Side-chain substitutions in a nanobody designed against BolA

The target is the bacterial DNA-binding transcriptional regulator BolA: MTVQQEIQQELACAFAPQLLEVVNESHQHSVPANSETHFKVVLVSERFEGQRKVARHQQVYAVLADQLAGPVHALALHTYTGAEWQARQQAAPASPACHGGSNAAQG

The starting binder is a nanobody (VHH): ELQLVESGGGLVQAGGSLTVSCAASGSLASKDFTGWSRQAPGKERELVAEIDIDGEATYADTVKGRFTISRDNAKNTLYLQMNSLKPEDTAMYYCAAIRIFRRTGSAIEYWGQGTQVTVSG

In silico complex, binder last:
């Protein structure tokens, strides 16, 4: 199982997300080819309701403790409730960016 | 050890504008969150605005459209521009920075001493 697949599985289990995007961004850094060291995560879950973003990020770090102790060097987190995500989609930037700047609808 | 010093507070008429500043003794850009909280007399401290490590700003609903947070990374300074001020905005305003240790999930919070904003009128 790839590190990306592990992250996706762990976060899906822990947060029951409405939307989860895990993108390997390692190629944007000075690392060997096929590295799995830098990830972007977009995580939309009703379980974040009433929580400040610091608390949400602490929970994600706790869930991914094994990956962060091992291969993962950097984790760019974008955490939302369903309501926050909906509001962000209505304010999405214009072209050339995709709607809401997210791969969520397609992946 | 990060030290935070707020300034720019004062008395302002309702409908007026004020900018508060927070000078940091070290890097703000390296912190997971940097932001402003406020505490009115007899109330709990509440988050006003924050910027994450990627530069994305979030605002409390009570200040959306009126307040703008910004960060100057070269000067290690955080700003809060407050427009259309209301008496309900009267509070001690605190600068804060938060670092999360990713291996443990624990957080260190750094807080300033605060600057008083009083809105009359």

Residues are numbered sequentially along each chain, without an antibody numbering scheme. All structures and binding effects described here are computed predictions, not experimental measurements.

The site on BolA includes a helical surface bearing K53, V54, H57, Q58 and Y61. In the starting design, the nanobody's CDR1 lays F33 against target K53, V54 and H57. From CDR3, I98 and I100 cover target V54, I100 also meets target Q58 and Y61, and R102 extends to target L68 and H73. CDR2 adds salt bridges, from E50 to target R52 and from E56 to target R88. Each round makes substitutions in the nanobody, starting from the best design so far, and is judged against that design.

Round 1 combines F33E in CDR1 with E50W in CDR2. The variant is predicted to bind far less tightly than the starting design. It cannot be placed reliably on the target, so its new contacts are unknown. Glutamate replaces an aromatic ring that lay across the target helix, while tryptophan removes the charge that paired with target R52. Either loss could account for the result.

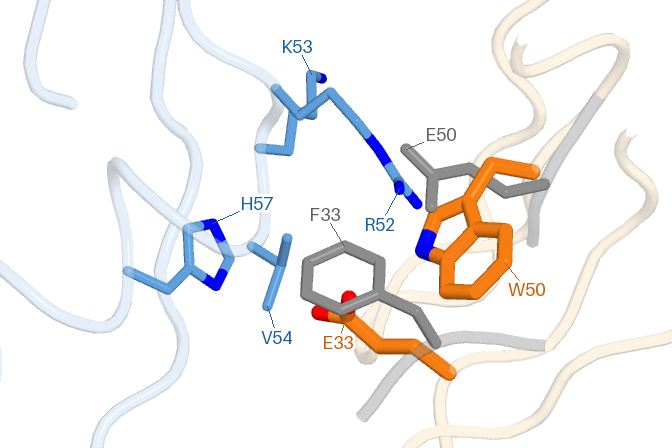
F33E and E50W, with the variant overlaid on the earlier pose, showing old side chains in gray, new ones in orange, and target R52, K53, V54 and H57 in blue. In every panel, a dashed line is a polar contact in that particular model; the text goes by what most predictions agree on, which may be fewer bonds.

Round 2 makes R102M in CDR3. Interaction with the target is predicted to be favoured. Arginine rests against target Y61, L68 and H73 and hydrogen bonds to the H73 backbone, whereas methionine keeps only the contacts with Y61 and L68. A flexible, uncharged chain probably suits these aromatic and aliphatic neighbours well enough to outweigh the lost hydrogen bond, since partly burying a charge is costly. R102M is carried forward.

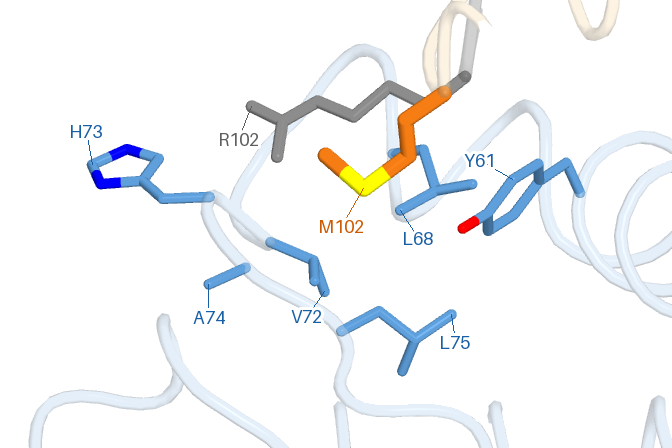
R102M beside target Y61, L68 and V72 through L75.

Round 3 pairs E50Y in CDR2 with R103M in CDR3. For predicted binding, the pair is strongly detrimental. Beforehand, binder E50 forms its salt bridge with target R52, and binder R103 only grazes target L68. The variant has no dependable docked structure. As in round 1, an aromatic residue displaces the acid at position 50, which suggests that the charge matters, although neither round tests it alone.

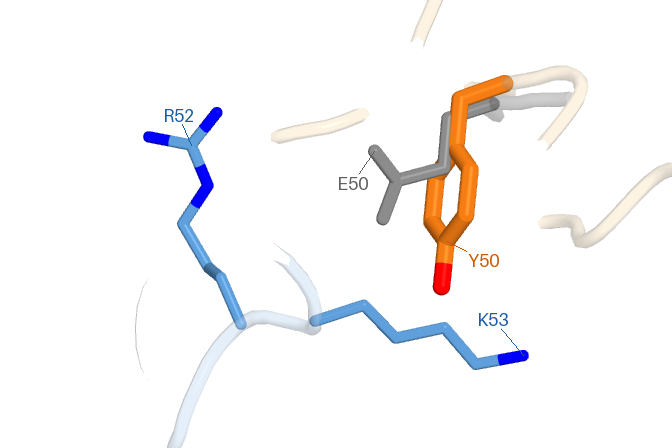
E50Y beside target R52 and K53.

Round 4 introduces M102W and A107L, both in CDR3. The modelled complex is much weaker than that of the best design so far. Tryptophan retains methionine's contacts with target Y61 and L68 and adds H73, A74 and L75. Leucine presses on target Q58, which alanine hardly reaches. The added contact does not explain the loss, though the larger side chains may crowd the loop. Touching more of a target need not mean fitting it better.

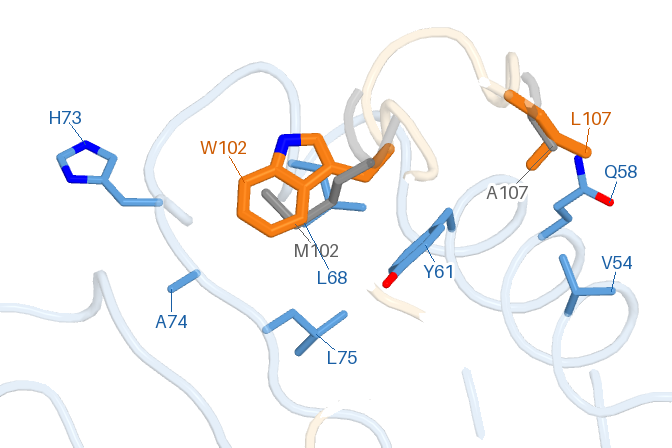
M102W and A107L among target V54, Q58, Y61, L68 and H73 through L75.

Round 5 makes D54E in CDR2 and I100L in CDR3. With these substitutions, interaction is expected to be favoured. Glutamate lies against target H78, as aspartate did. Leucine keeps isoleucine's contacts with target V54, Q58 and Y61 and also reaches H57. Moving the side chain's branch point away from the backbone may improve the fit to the helix, but the longer acid could also contribute. Both substitutions are carried forward alongside R102M.

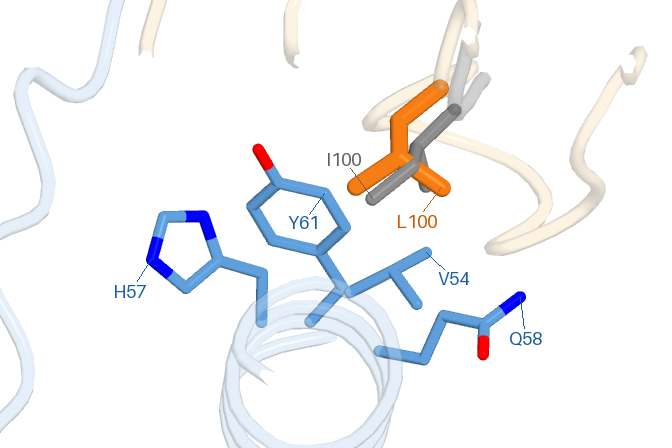
I100L beside target V54, H57, Q58 and Y61.

Round 6 tests R103K in CDR3. For binding, it is predicted to be roughly neutral. In the best design so far, binder R103 now hydrogen bonds to the backbone of target L68 and V72. Lysine keeps only the bond to L68, and the nanobody shifts on the target. Another long, positive hydrogen bond donor appears to be adequate here, but it offers no advantage, so arginine stays.

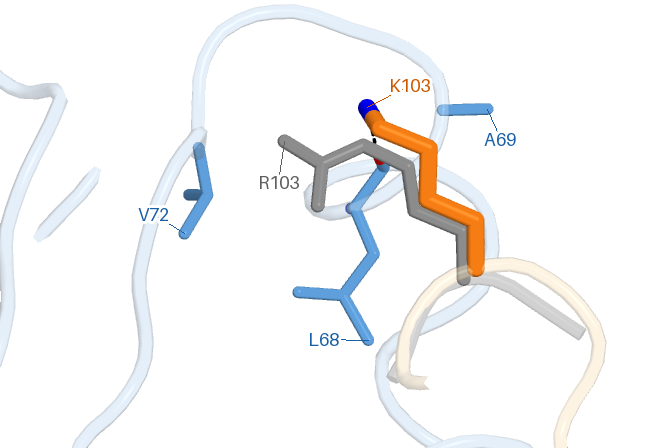
R103K near target L68, A69 and V72, with the old binder overlaid on the new pose.

Round 7 combines K31L in CDR1 with R103K. This variant is computed to bind about as tightly as the best design so far. Neither residue at position 31 makes lasting contact with BolA. Lysine at 103 this time only brushes target L68 and A69, so arginine's backbone hydrogen bonds seem dispensable, at least when the positive charge remains. Neither substitution is kept.

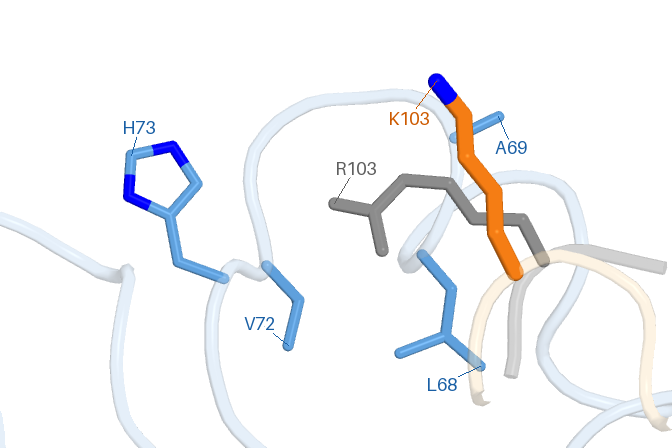
R103K beside target L68, A69, V72 and H73.

Round 8 places I53R in CDR2. Interaction with the target is predicted to be essentially unaffected. Although position 53 adjoins binder E54, which touches target H78, neither isoleucine nor arginine engages BolA consistently. That probably explains why so large a chemical change matters so little. Isoleucine is retained.

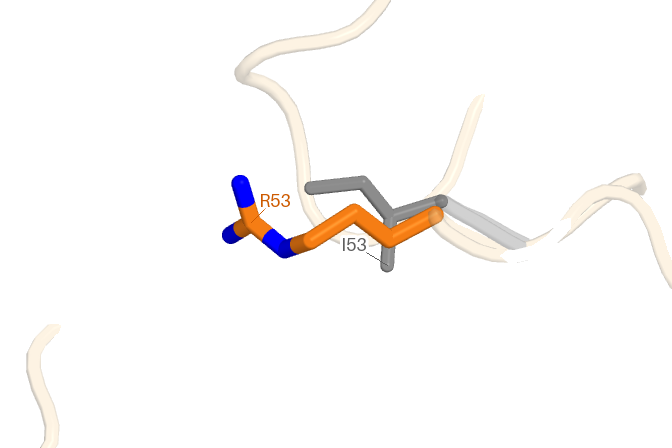
I53R, with no target residue close enough to be drawn.

Round 9 makes K31L alone. Its computed effect on binding is about neutral, and it is not adopted. Lysine and leucine again lack any stable contact with the target. This clarifies round 7, where it now seems unlikely that a gain from one substitution concealed a loss from the other.

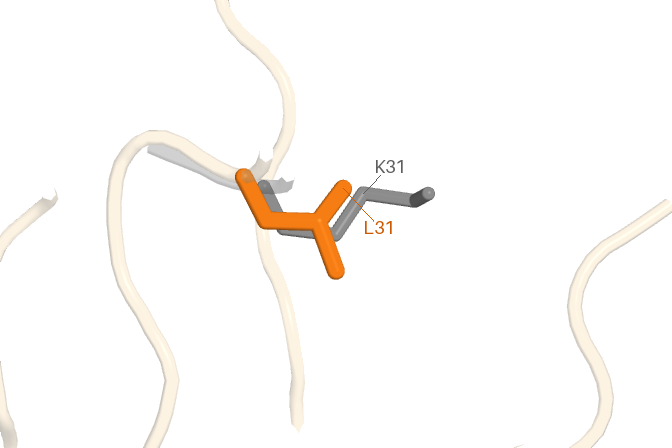
K31L, with no target residue within drawing range.

Round 10 introduces I108T in CDR3. The predicted complex is about as tight as before. Threonine is smaller and more polar than isoleucine, but neither has a persistent partner on BolA. A residue can belong to a binding loop without contributing directly to the interface. The design is left unchanged.

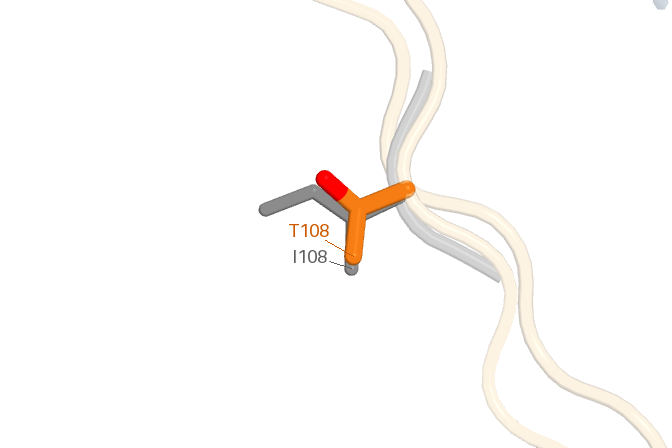
I108T, with no target residue near enough to appear.

Round 11 pairs A29S in CDR1 with S106D in CDR3. Interaction is expected to be largely unaffected. Position 29 has no regular contact in either form, and aspartate at 106 gives up serine's faint contact with target Q58. Elsewhere, binder R103 gains a hydrogen bond to the backbone of target A69. These small adjustments bring no clear net benefit, and the pair is set aside.

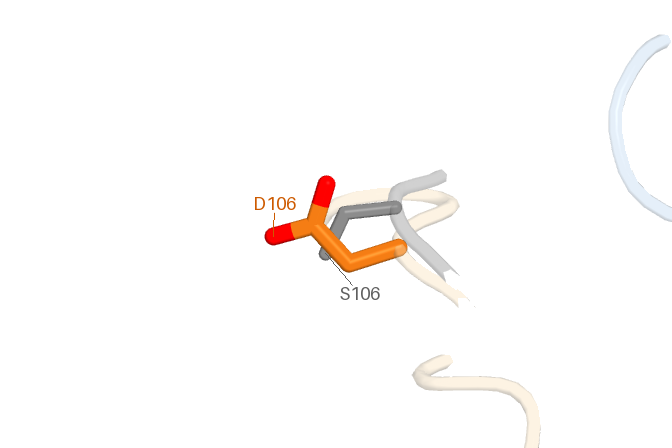
S106D, with no target residue close enough to be shown.

Round 12 makes T58Y in CDR2. The substitution is predicted to be detrimental to binding. Threonine lightly touches target K53, whereas tyrosine finds no consistent contact. So small a loss hardly explains the outcome. One possibility is that compact, branched threonine supports the local shape of CDR2 better than a large ring does.

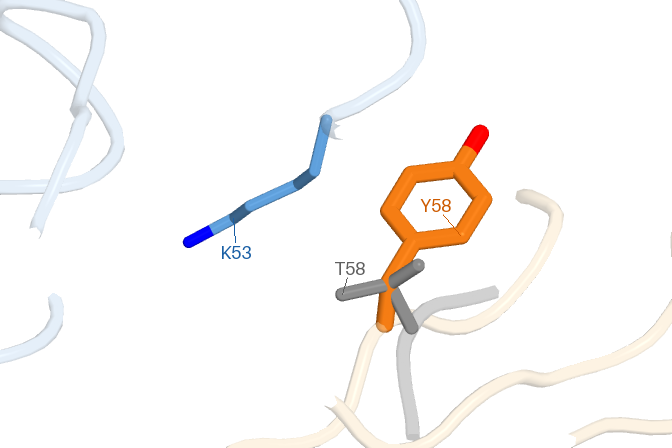
T58Y beside target K53.

Round 13 combines L100N and A107I in CDR3. The variant is modelled as binding far less tightly than the best design so far. Leucine at 100 spans target V54, H57, Q58 and Y61, but asparagine retains only Y61. Isoleucine at 107 makes fuller contact with target Q58 than alanine does, and binder R103 settles against target L68. Losing nonpolar cover over the helix is a plausible cause. However, round 4 also enlarges position 107 and also fares badly, so bulk there may share the blame.

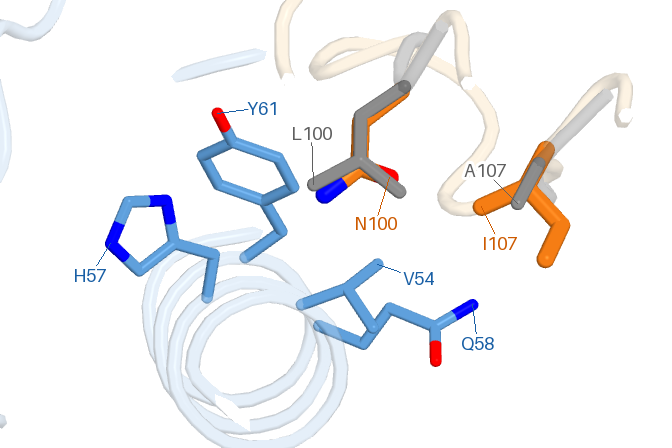
L100N and A107I beside target V54, H57, Q58 and Y61.

Round 14 tests G105N in CDR3. The computed interaction is little affected. Glycine hydrogen bonds to target Q58 through its own backbone. Asparagine bonds to the backbone of that residue and lies against both Q58 and Y61. There is evidently room for a side chain, but the added contacts may only repay the cost of taking an amide out of water or of losing glycine's conformational freedom. Glycine stays.

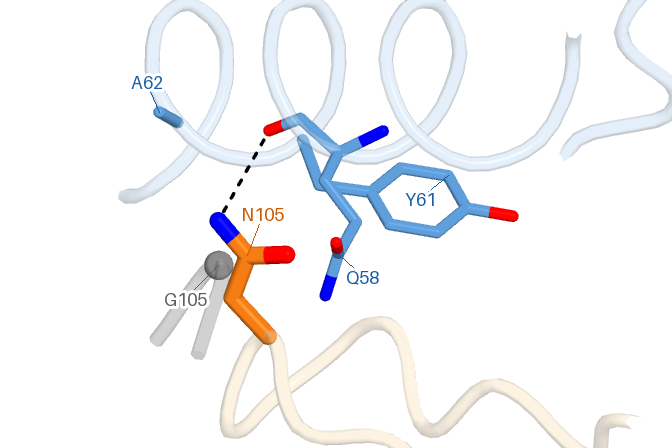
G105N beside target Q58, Y61 and A62.

Round 15 brings K31L and S106D together. For predicted binding, the combination is close to neutral and is not kept. Position 31 remains unengaged, and aspartate at 106 skims target Q58 much as serine does. That contact is absent with the same aspartate in round 11, which fits a position at the margin of the interface.

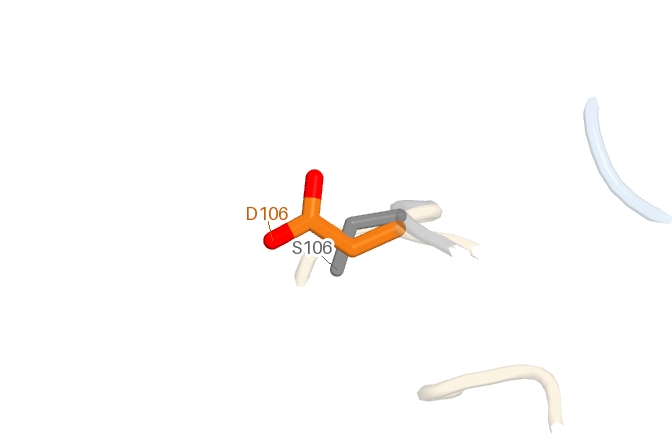
S106D, with no target residue within drawing range.

Round 16 makes the adjacent CDR3 substitutions L100Y and F101Y. The complex is predicted to be far weaker than that of the best design so far. Before the change, binder L100 sits against the target helix and binder F101 just reaches target Y61. Afterwards, no trustworthy binding arrangement emerges. Tyrosine may be too large for the space that leucine fills, although an effect of the new hydroxyl at 101 cannot be excluded.

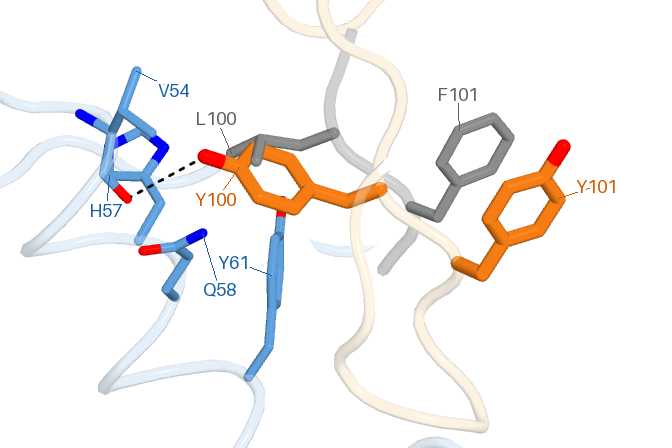
L100Y and F101Y beside target V54, H57, Q58 and Y61.

Round 17 pairs E56V in CDR2 with R103F in CDR3. Interaction is expected to be strongly disfavoured. Binder E56 rests on target Y80, hydrogen bonds to it and forms a salt bridge with target R88, while valine makes only glancing contact with target K53 and R88. At 103, phenylalanine trades arginine's hydrogen bonds for packing against target L68 and A69. A new salt bridge between binder D52 and target K53 does not rescue the design. Since round 7 tolerates losing the bonds at 103, the missing glutamate is a reasonable suspect, but phenylalanine also removes a charge that lysine preserves.

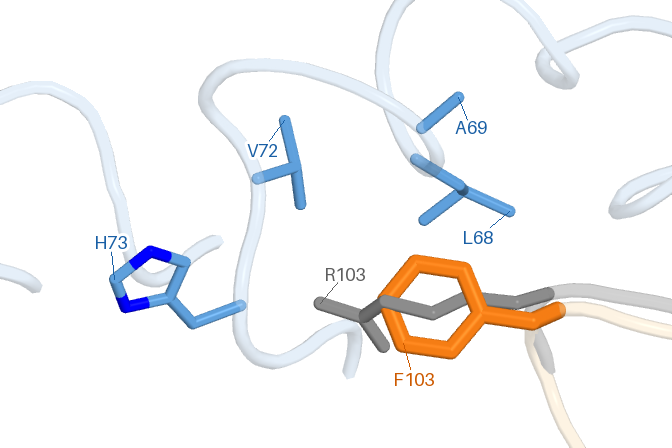
R103F beside target L68, A69, V72 and H73.

Round 18 introduces M102I and R103V in CDR3. Together they are highly detrimental to modelled binding. Isoleucine still meets target Y61 and L68 but misses A74, which methionine reaches in the best design so far. Valine loses arginine's bonds to the backbone of target L68 and V72 and holds no contact in their place. Both new residues branch close to the backbone, so they may constrain the loop as well as shorten its reach. Their effects cannot be separated.

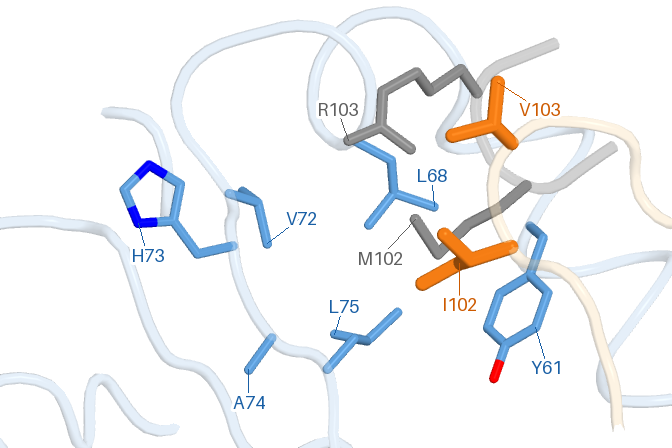
M102I and R103V beside target Y61, L68 and V72 through L75.

Round 19 makes S106R in CDR3. The variant is predicted to bind about as tightly as the best design so far. Arginine loses serine's marginal contact with target Q58, and binder E54 no longer rests on target H78. With aspartate also tolerated at 106, charge seems to matter little at this position. Serine is retained.

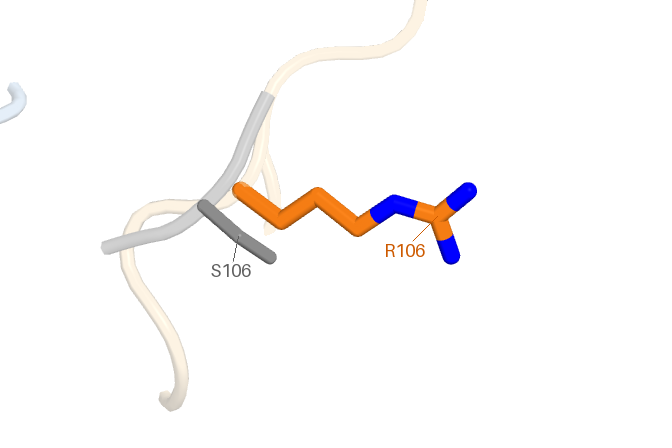
S106R, with no target residue near enough to appear.

The best design overall carries D54E, I100L and R102M: ELQLVESGGGLVQAGGSLTVSCAASGSLASKDFTGWSRQAPGKERELVAEIDIEGEATYADTVKGRFTISRDNAKNTLYLQMNSLKPEDTAMYYCAAIRLFMRTGSAIEYWGQGTQVTVSG

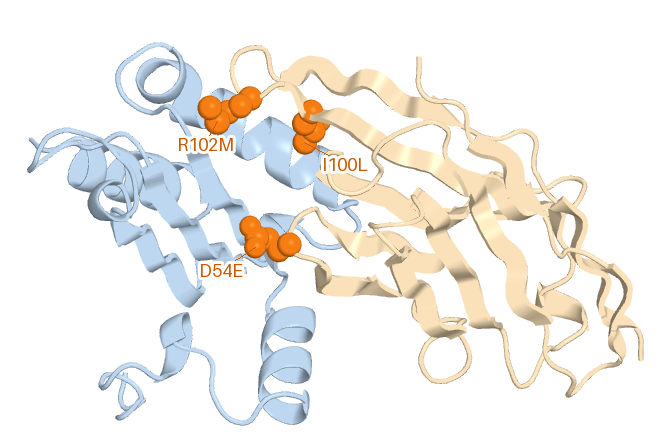
The whole final complex, with BolA in pale blue, the nanobody in pale orange, and the side chains introduced by D54E, I100L and R102M as orange spheres.

This design is predicted to bind far better than the starting nanobody, although confidence in its modelled interface is only moderate. The predictions favour a binder that covers BolA's helical surface with nonpolar side chains of well-matched size. Binder F33 lies over target K53, V54 and H57, binder I98 meets target V54, and binder L100 spans target V54, H57, Q58 and Y61. Binder M102 continues this surface onto target L68 and A74, and it is the only improvement traced to a single substitution. Leucine at 100 and flexible methionine at 102 are the preferred choices, since variants with asparagine or tyrosine at 100, or tryptophan or isoleucine at 102, fare much worse.

Around this centre, the predictions favour keeping polar partners: glutamate at binder 56 for target Y80 and R88, and arginine or lysine at binder 103 near the target backbone at L68. Binder E54 and framework L47 add contacts with target H78 and R52, respectively. Keeping binder E50 is also prudent, although its starting salt bridge is not among the final contacts. The changes to avoid in the binder are a negative charge at 33, aromatic residues at 50, nonpolar residues at 56 or 103, extra bulk at 107 and tyrosine at 58. Only the last is tested alone, so the other cautions, including those at 100 and 102, rest on paired substitutions. The substitutions tried at binder positions 29, 31, 53, 105, 106 and 108 leave predicted binding about the same.